A Helical Minibinder Against Peroxiredoxin-6

A binder to this site on peroxiredoxin-6 must cover nonpolar side chains scattered among charged residues and exposed backbone. Much of the surface is loop, with a short stretch of helix alongside. Burying its leucines, valines and prolines is generally favorable, but polar groups covered along with them lose their water and need new partners.

The target sequence is: MPGLLLGDVFPNFEAEATTGKLKLHEFLEDSWGVLFSHPRDYTPVCTTELGRAARLASEFSKRNVKMIALSIDCLEDHHGWTKDILAYNCEESDCCALPFPIIADSKRELAVALGMLDPDEKDKDGMPLTARCVFIIGPDKRLKLSLLYPATTGRNFDEILRVVDSLQLTAGKRVATPADWQPGDCVMVPPNMPEEEAASLFSGGVYTKDLPSGKKYLRYTPQP

The starting binder, whose 64 residues present two helices to the target, is: GVDWLQRMVDRMLQMMQNMYRRLMKNMEDAGASEEQLQAMKELFEKMHRETVEFYEREKARLQQ

The predicted pose of the binder on its target:
Amino acid sequence: MPGLLLGDVFPNFEAEATTGKLKLHEFLEDSWGVLFSHPRDYTPVCTTELGRAARLASEFSKRNVKMIALSIDCLEDHHGWTKDILAYNCEESDCCALPFPIIADSKRELAVALGMLDPDEKDKDGMPLTARCVFIIGPDKRLKLSLLYPATTGRNFDEILRVVDSLQLTAGKRVATPADWQPGDCVMVPPNMPEEEAASLFSGGVYTKDLPSGKKYLRYTPQP
Amino acid sequence: GVDWLQRMVDRMLQMMQNMYRRLMKNMEDAGASEEQLQAMKELFEKMHRETVEFYEREKARLQQ
Repeated sequence: MPGLLLGDVFPNFEAEATTGKLKLHEFLEDSWGVLFSHPRDYTPVCTTELGRAARLASEFSKRNVKMIALSIDCLEDHHGWTKDILAYNCEESDCCALPFPIIADSKRELAVALGMLDPDEKDKDGMPLTARCVFIIGPDKRLKLSLLYPATTGRNFDEILRVVDSLQLTAGKRVATPADWQPGDCVMVPPNMPEEEAASLFSGGVYTKDLPSGKKYLRYTPQP
Repeated sequence: GVDWLQRMVDRMLQMMQNMYRRLMKNMEDAGASEEQLQAMKELFEKMHRETVEFYEREKARLQQ
């Protein structure tokens, strides 16, 4: 069972990162946060992942999202590994620093507290590594979504961006996003919302899908 | 309220205990040294204490 559930206030931890000392809530300020762990520096899947995260950094920034990476590796490894990440993602030279800090959780303290250790992934000394975790933290400092991937499955950062779009939309509007939603698609009216309230809130109109049951719960409205 | 905080902390402590049992078993089966096992035990004991202390600090702050 995970320790943190949706809606929990995310712990305001302190950590050493490539950008210096980081205290989570102060670092985030009024932004959203995406905290993501990886098993080990200088490995192929992890390199492609942080490279992709770096390539999408402007899209996260436009959405008022700050990204934070984490692994068990030390700061020296994070600094050295940054060169490989940037070379992978920048077609040539002129790459700057990564657009996000990487936490060095070398004593595994955050990994233990946040439940990120993978019992089946070990370093050369037999000590456990972090899984591929993602925590999406709202401006209210509460956990909004988490993902847990095994070491052999690289994460899709376009999907993380899509999920941020859904979370931000639904935080401000009483709607839900349907299966396979892409930003701009129609959204769903909550099943318990009365027709009068829905008409009041959704000026673009509400359409109700006819269903064999005759029930009227499957309602759509243009993205507000 | 502080009920949600207590429940969250209880879940974190339970998760740590469950993970500790799995990690210690896996490390023992892989032939980890007594020194490595002791280091992991001390890490989990430390994080248990710090999680309880975090709870006490946040509880006090919320009740002000």

All structures and outcomes described here are computed predictions, and none has been measured. Each variant is compared with the parent sequence, meaning the best design up to that point.

The first swap, M8H, replaces a methionine in the binder's first helix that rests against target L4 and D8. Predicted affinity falls sharply. The variant cannot be placed reliably on the target, perhaps because a rigid, polar imidazole is a poor substitute for a flexible, oily chain beside a leucine.

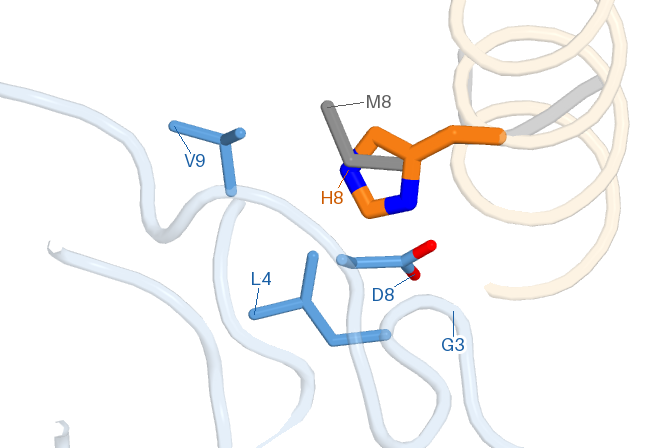
M8H overlaid on the parent pose, with the old side chain in gray, the new one in orange and target G3, L4, D8 and V9 in blue. Throughout, dashed lines are the polar contacts of just the one model drawn; the description keeps to bonds found in a majority of the models.

In the second helix, F44Y adds a hydroxyl to a ring that touches target V112. Predicted affinity rises, and Y44 joins the parent sequence. The tyrosine meets the same valine and shows no new hydrogen bond, so the contacts leave the gain unexplained.

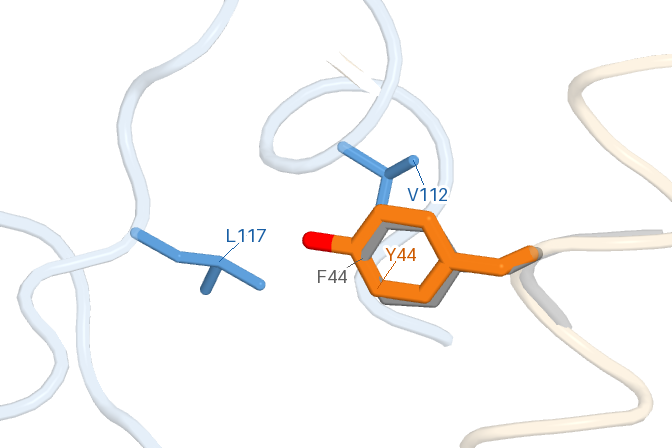
F44Y beside target V112 and L117.

N26T changes a first-helix asparagine that only grazes target P119, D120 and K122. The result is a large fall in predicted affinity. Threonine still brushes P119 and K122 but loses D120. So small a change in contact hardly explains the result, and threonine's lack of an amide may matter.

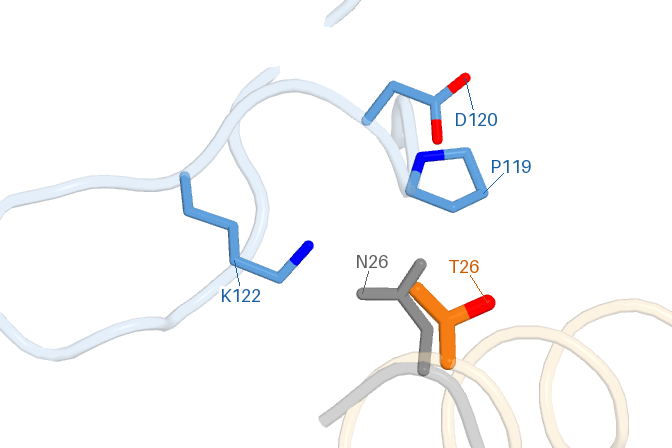
N26T near target P119, D120 and K122.

Y44W puts a larger ring system in place of the tyrosine lying against target V112. Predicted affinity falls steeply, and no dependable bound structure emerges. The indole may be too bulky for a space that accepts a single ring.

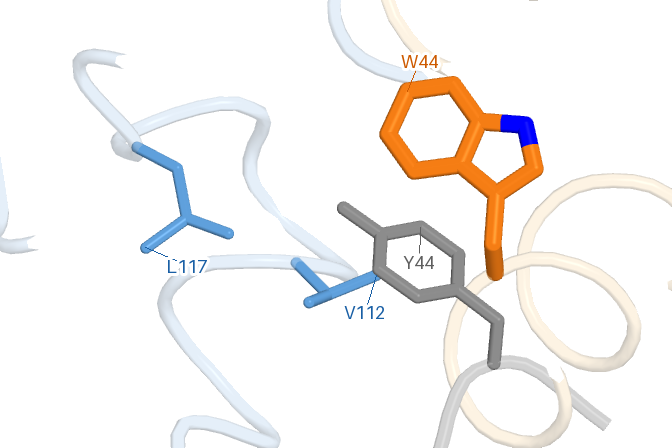
Y44W with target V112 and L117.

M15E introduces an acid midway along the first helix, where methionine covers target G3 and G115. This variant falls far below the parent sequence in predicted affinity. Glutamate keeps the G3 contact, touches target M1 and hydrogen bonds to its backbone, but loses G115. The new bond probably cannot repay the cost of partly burying a charge.

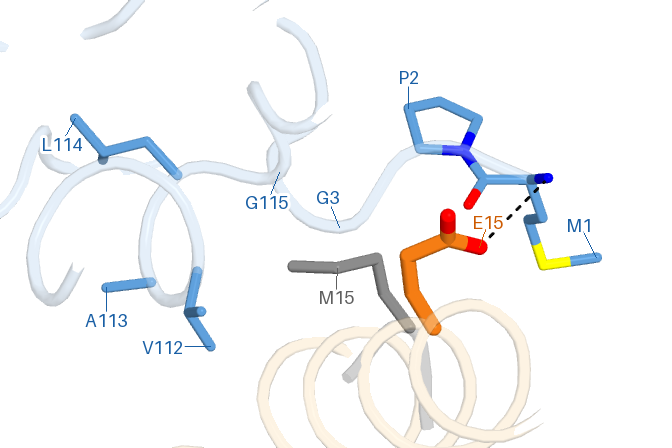
M15E among target M1, P2, G3 and G115.

M40V and M47K are made together in the second helix, where M40 contacts target M127 and P128, and M47 contacts target E109 and V112. Predicted affinity falls heavily, leaving the binder's placement uncertain. Valine's shorter reach or lysine's charge could be responsible, and this variant cannot separate them.

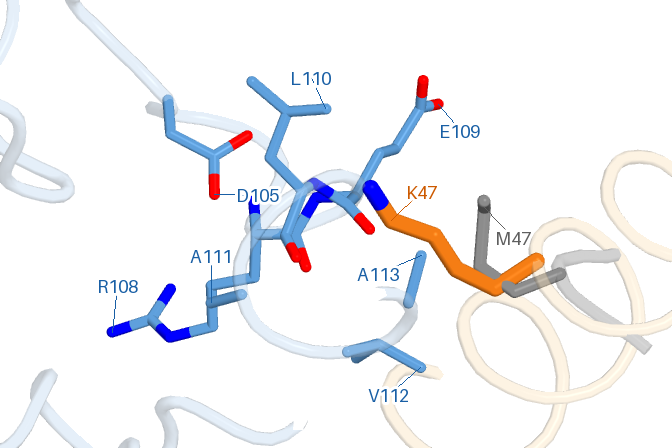
M47K from the paired swap, overlaid on the parent pose near target R108, E109 and V112.

L43Y replaces a second-helix leucine nestled against R108, E109 and V112 of the target. There is a steep fall in predicted affinity, with no trustworthy model of the new contacts. A long, rigid ring may crowd the target helix where leucine fits.

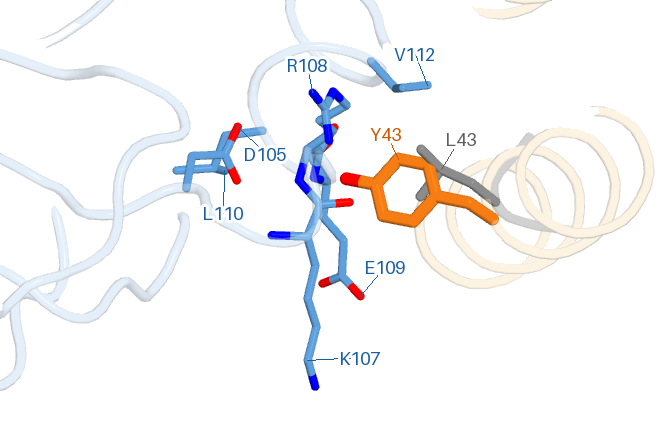
L43Y overlaid on the parent pose beside target R108, E109 and V112.

Near the binder's N terminus, W4E exchanges a tryptophan that leans on target V9 for glutamate. Predicted affinity rises, and the parent sequence now carries E4 with Y44. The V9 contact gives way to a salt bridge with target R142. At this end of the interface, a charge pair that can stay partly hydrated seems more useful than a large hydrophobic ring.

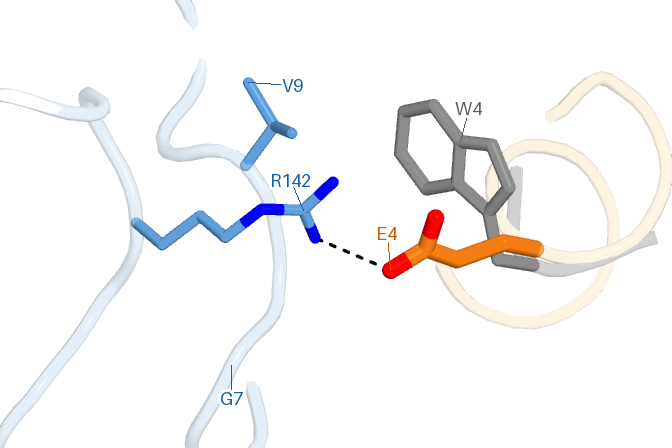
W4E with target G7, V9 and R142.

N26M places a longer, nonpolar chain where asparagine lightly touches target P119, D120 and K122. Predicted affinity falls a long way, and the complex is no longer modelled with confidence. Methionine is plausibly a poor match for the charges and backbone of this loop.

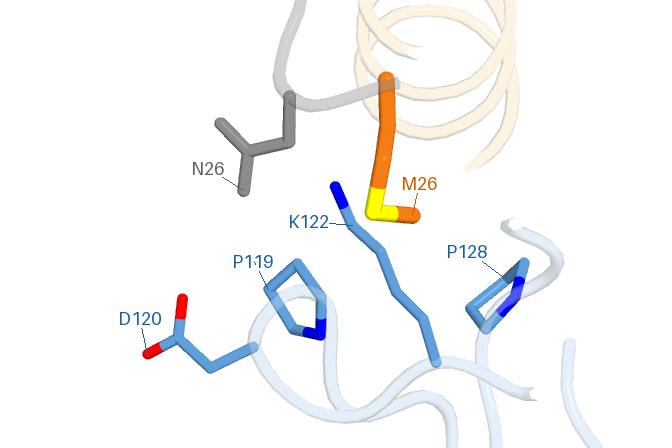
N26M near target P119, D120, K122 and P128.

L43F substitutes phenylalanine for the leucine that sits against target R108, E109 and V112. The fall in predicted affinity is large, with no clear binding arrangement. Since tyrosine behaves similarly, the aromatic ring is a likelier cause than the hydroxyl.

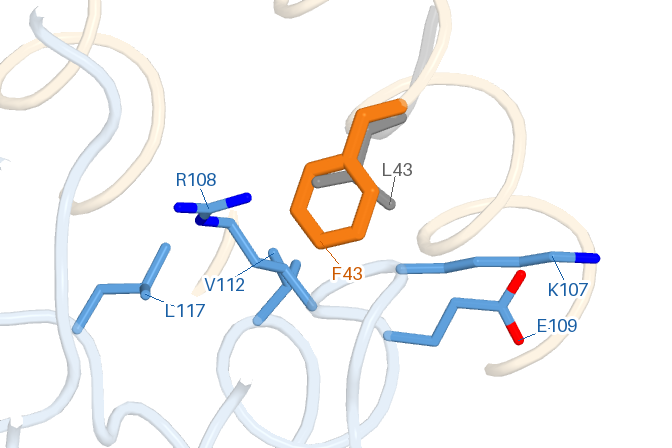
L43F overlaid on the parent pose with target R108, E109 and V112.

Y44Q trades the ring beside target V112 for a flexible amide. Predicted affinity falls sharply, and the new contacts cannot be assigned. Taken with the tryptophan result, this suggests that the position needs an aromatic surface of limited size.

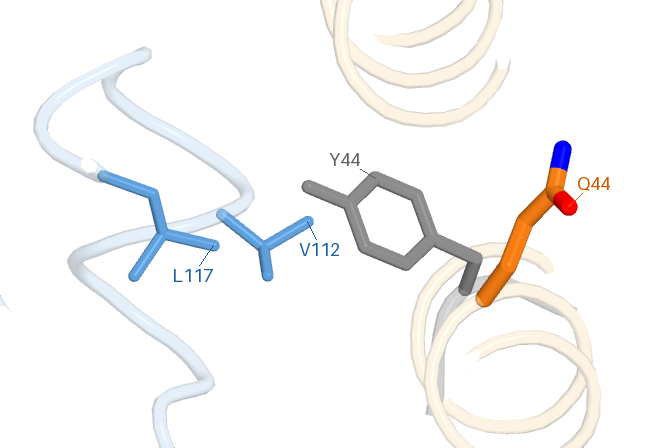
Y44Q next to target V112 and L117.

M47K, now made alone, replaces the methionine spanning target E109 and V112. Predicted affinity falls greatly, without a reliable pose. Although lysine could in principle pair with E109, nonpolar cover for V112 appears to matter more. This swap could account for the earlier paired result, while the effect of M40V remains unknown.

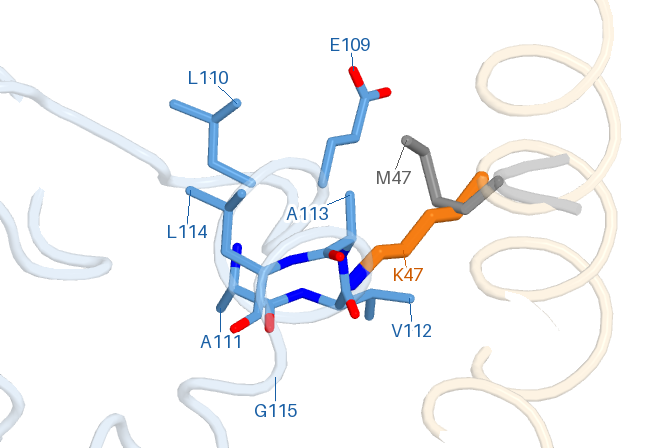
M47K overlaid on the parent pose near target E109, V112 and A113.

L23W enlarges a first-helix leucine seated among target L117, P119 and P128. A large fall in predicted affinity follows, and the binder finds no convincing position. Tryptophan probably overfills this small hydrophobic patch.

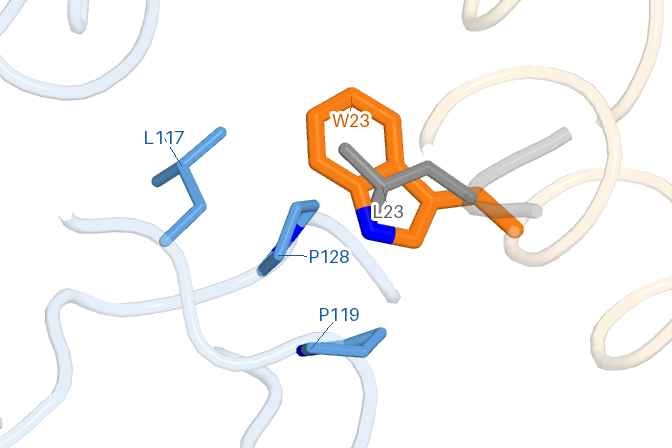
L23W among target L117, P119 and P128.

M16Q and L23I together alter a first-helix methionine touching target V112 and the leucine touching target L117, P119 and P128. Predicted affinity falls steeply, and the bound geometry is uncertain. A polar amide beside valine might be costly, as might isoleucine's different branching, but this variant alone cannot tell which.

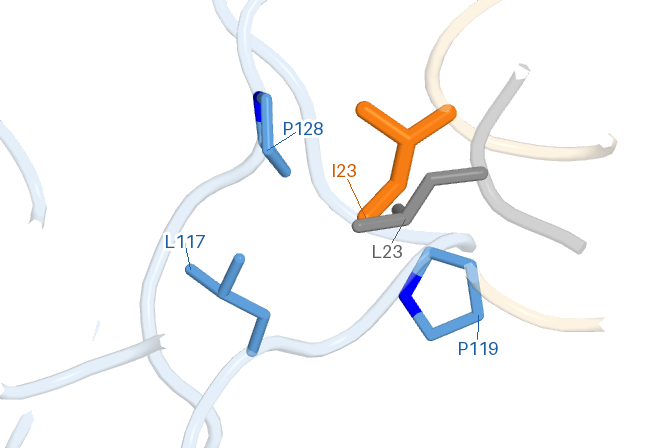
L23I, made alongside M16Q, with target L117, P119 and P128.

Another pairing combines L23I with Q36Y. Binder L23 rests on target L117, P119 and P128, while Q36, in the second helix, touches target M127 and hydrogen bonds to the backbone of target D125. Predicted affinity rises, and both swaps enter the parent sequence. I23 keeps leucine's partners, and Y36 lies against D125 and M127 while hydrogen bonding to D125. Binder N26 also gains a hydrogen bond to target D120. The pair may seat the binder more closely against this loop, though neither swap can be credited alone. Because isoleucine is tolerated here, M16Q becomes the likelier cause of the preceding fall.

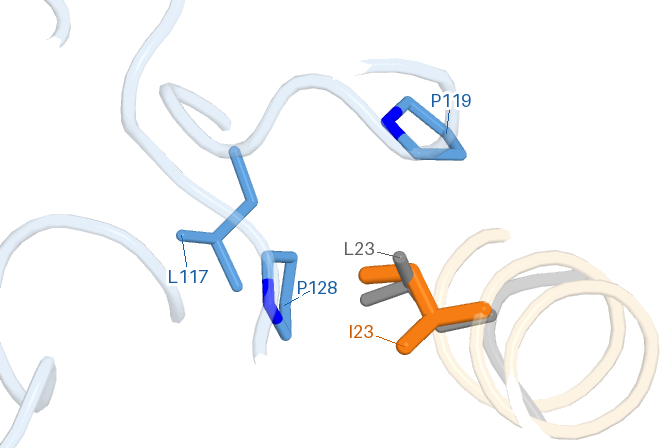
L23I, made alongside Q36Y, with target L117, P119 and P128.

N26T is made on this new parent sequence, in which the asparagine hydrogen bonds to target D120 and the backbone of target P119. Predicted affinity falls heavily, this time with no dependable pose. The shorter, branched threonine probably cannot reproduce the amide's bonding geometry.

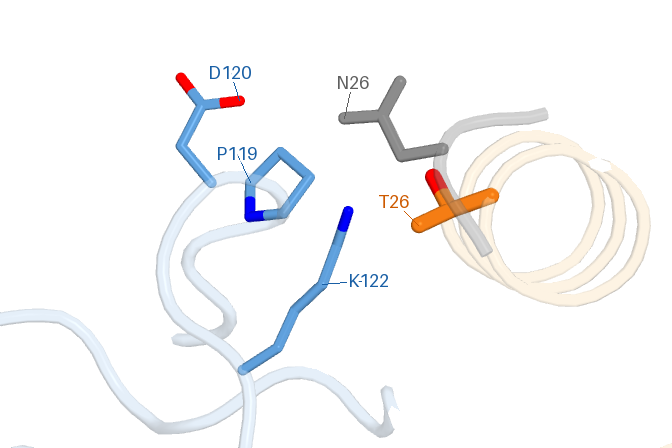
N26T beside target P119, D120 and K122.

N26M replaces that same asparagine, with its hydrogen bonds to target P119 and D120. Predicted affinity again falls far, and the binder's position is unresolved. Methionine's side chain cannot donate these bonds, and the results on every parent sequence tested suggest a preference for a compact amide.

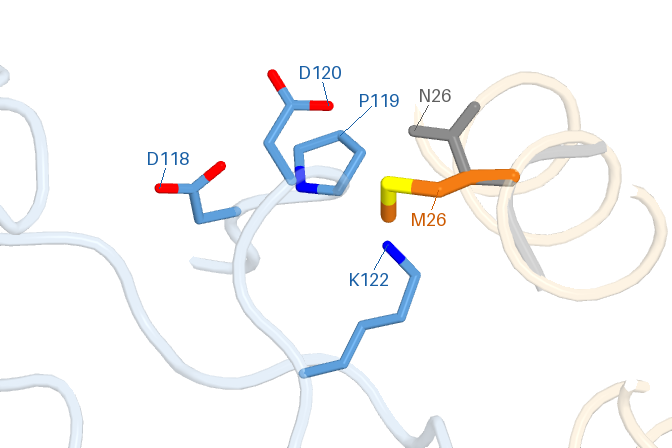
N26M overlaid on the parent pose near target P119, D120 and K122.

The best design overall carries W4E, L23I, Q36Y and F44Y. Its predicted affinity is far above that of the start, and its interface is modelled with confidence.

Its sequence is: GVDELQRMVDRMLQMMQNMYRRIMKNMEDAGASEEYLQAMKELYEKMHRETVEFYEREKARLQQ

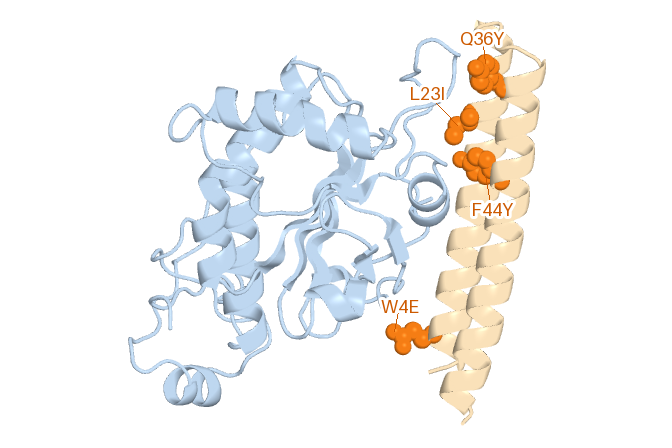
The final complex, with the target in pale blue, the binder in pale orange and the side chains that differ from the start as orange spheres.

The predictions favor a binder with a closely fitted nonpolar center. Flexible methionines suit binder positions 8 and 15, against the target's N-terminal loop, and position 47, against target V112. Around that valine, position 43 prefers leucine to an aromatic residue, and position 44 prefers a single ring, with tyrosine the best tried. Position 23 suits leucine or isoleucine. Binder M12, M16, M19 and M40 extend this surface, and binder R11, R22 and K46 pair with target D8, D120 and E109 respectively, although none of these is varied alone.

Toward the ends of the interface, the predictions favor polar groups with specific target partners: glutamate at position 4 for R142, asparagine at 26 for P119 and D120, and, in company with I23, tyrosine at 36 for D125. They disfavor polar or charged replacements for the methionines at 8, 15 and 47, tryptophan at 23 or 44, rings at 43, and loss of either the ring at 44 or the amide at 26.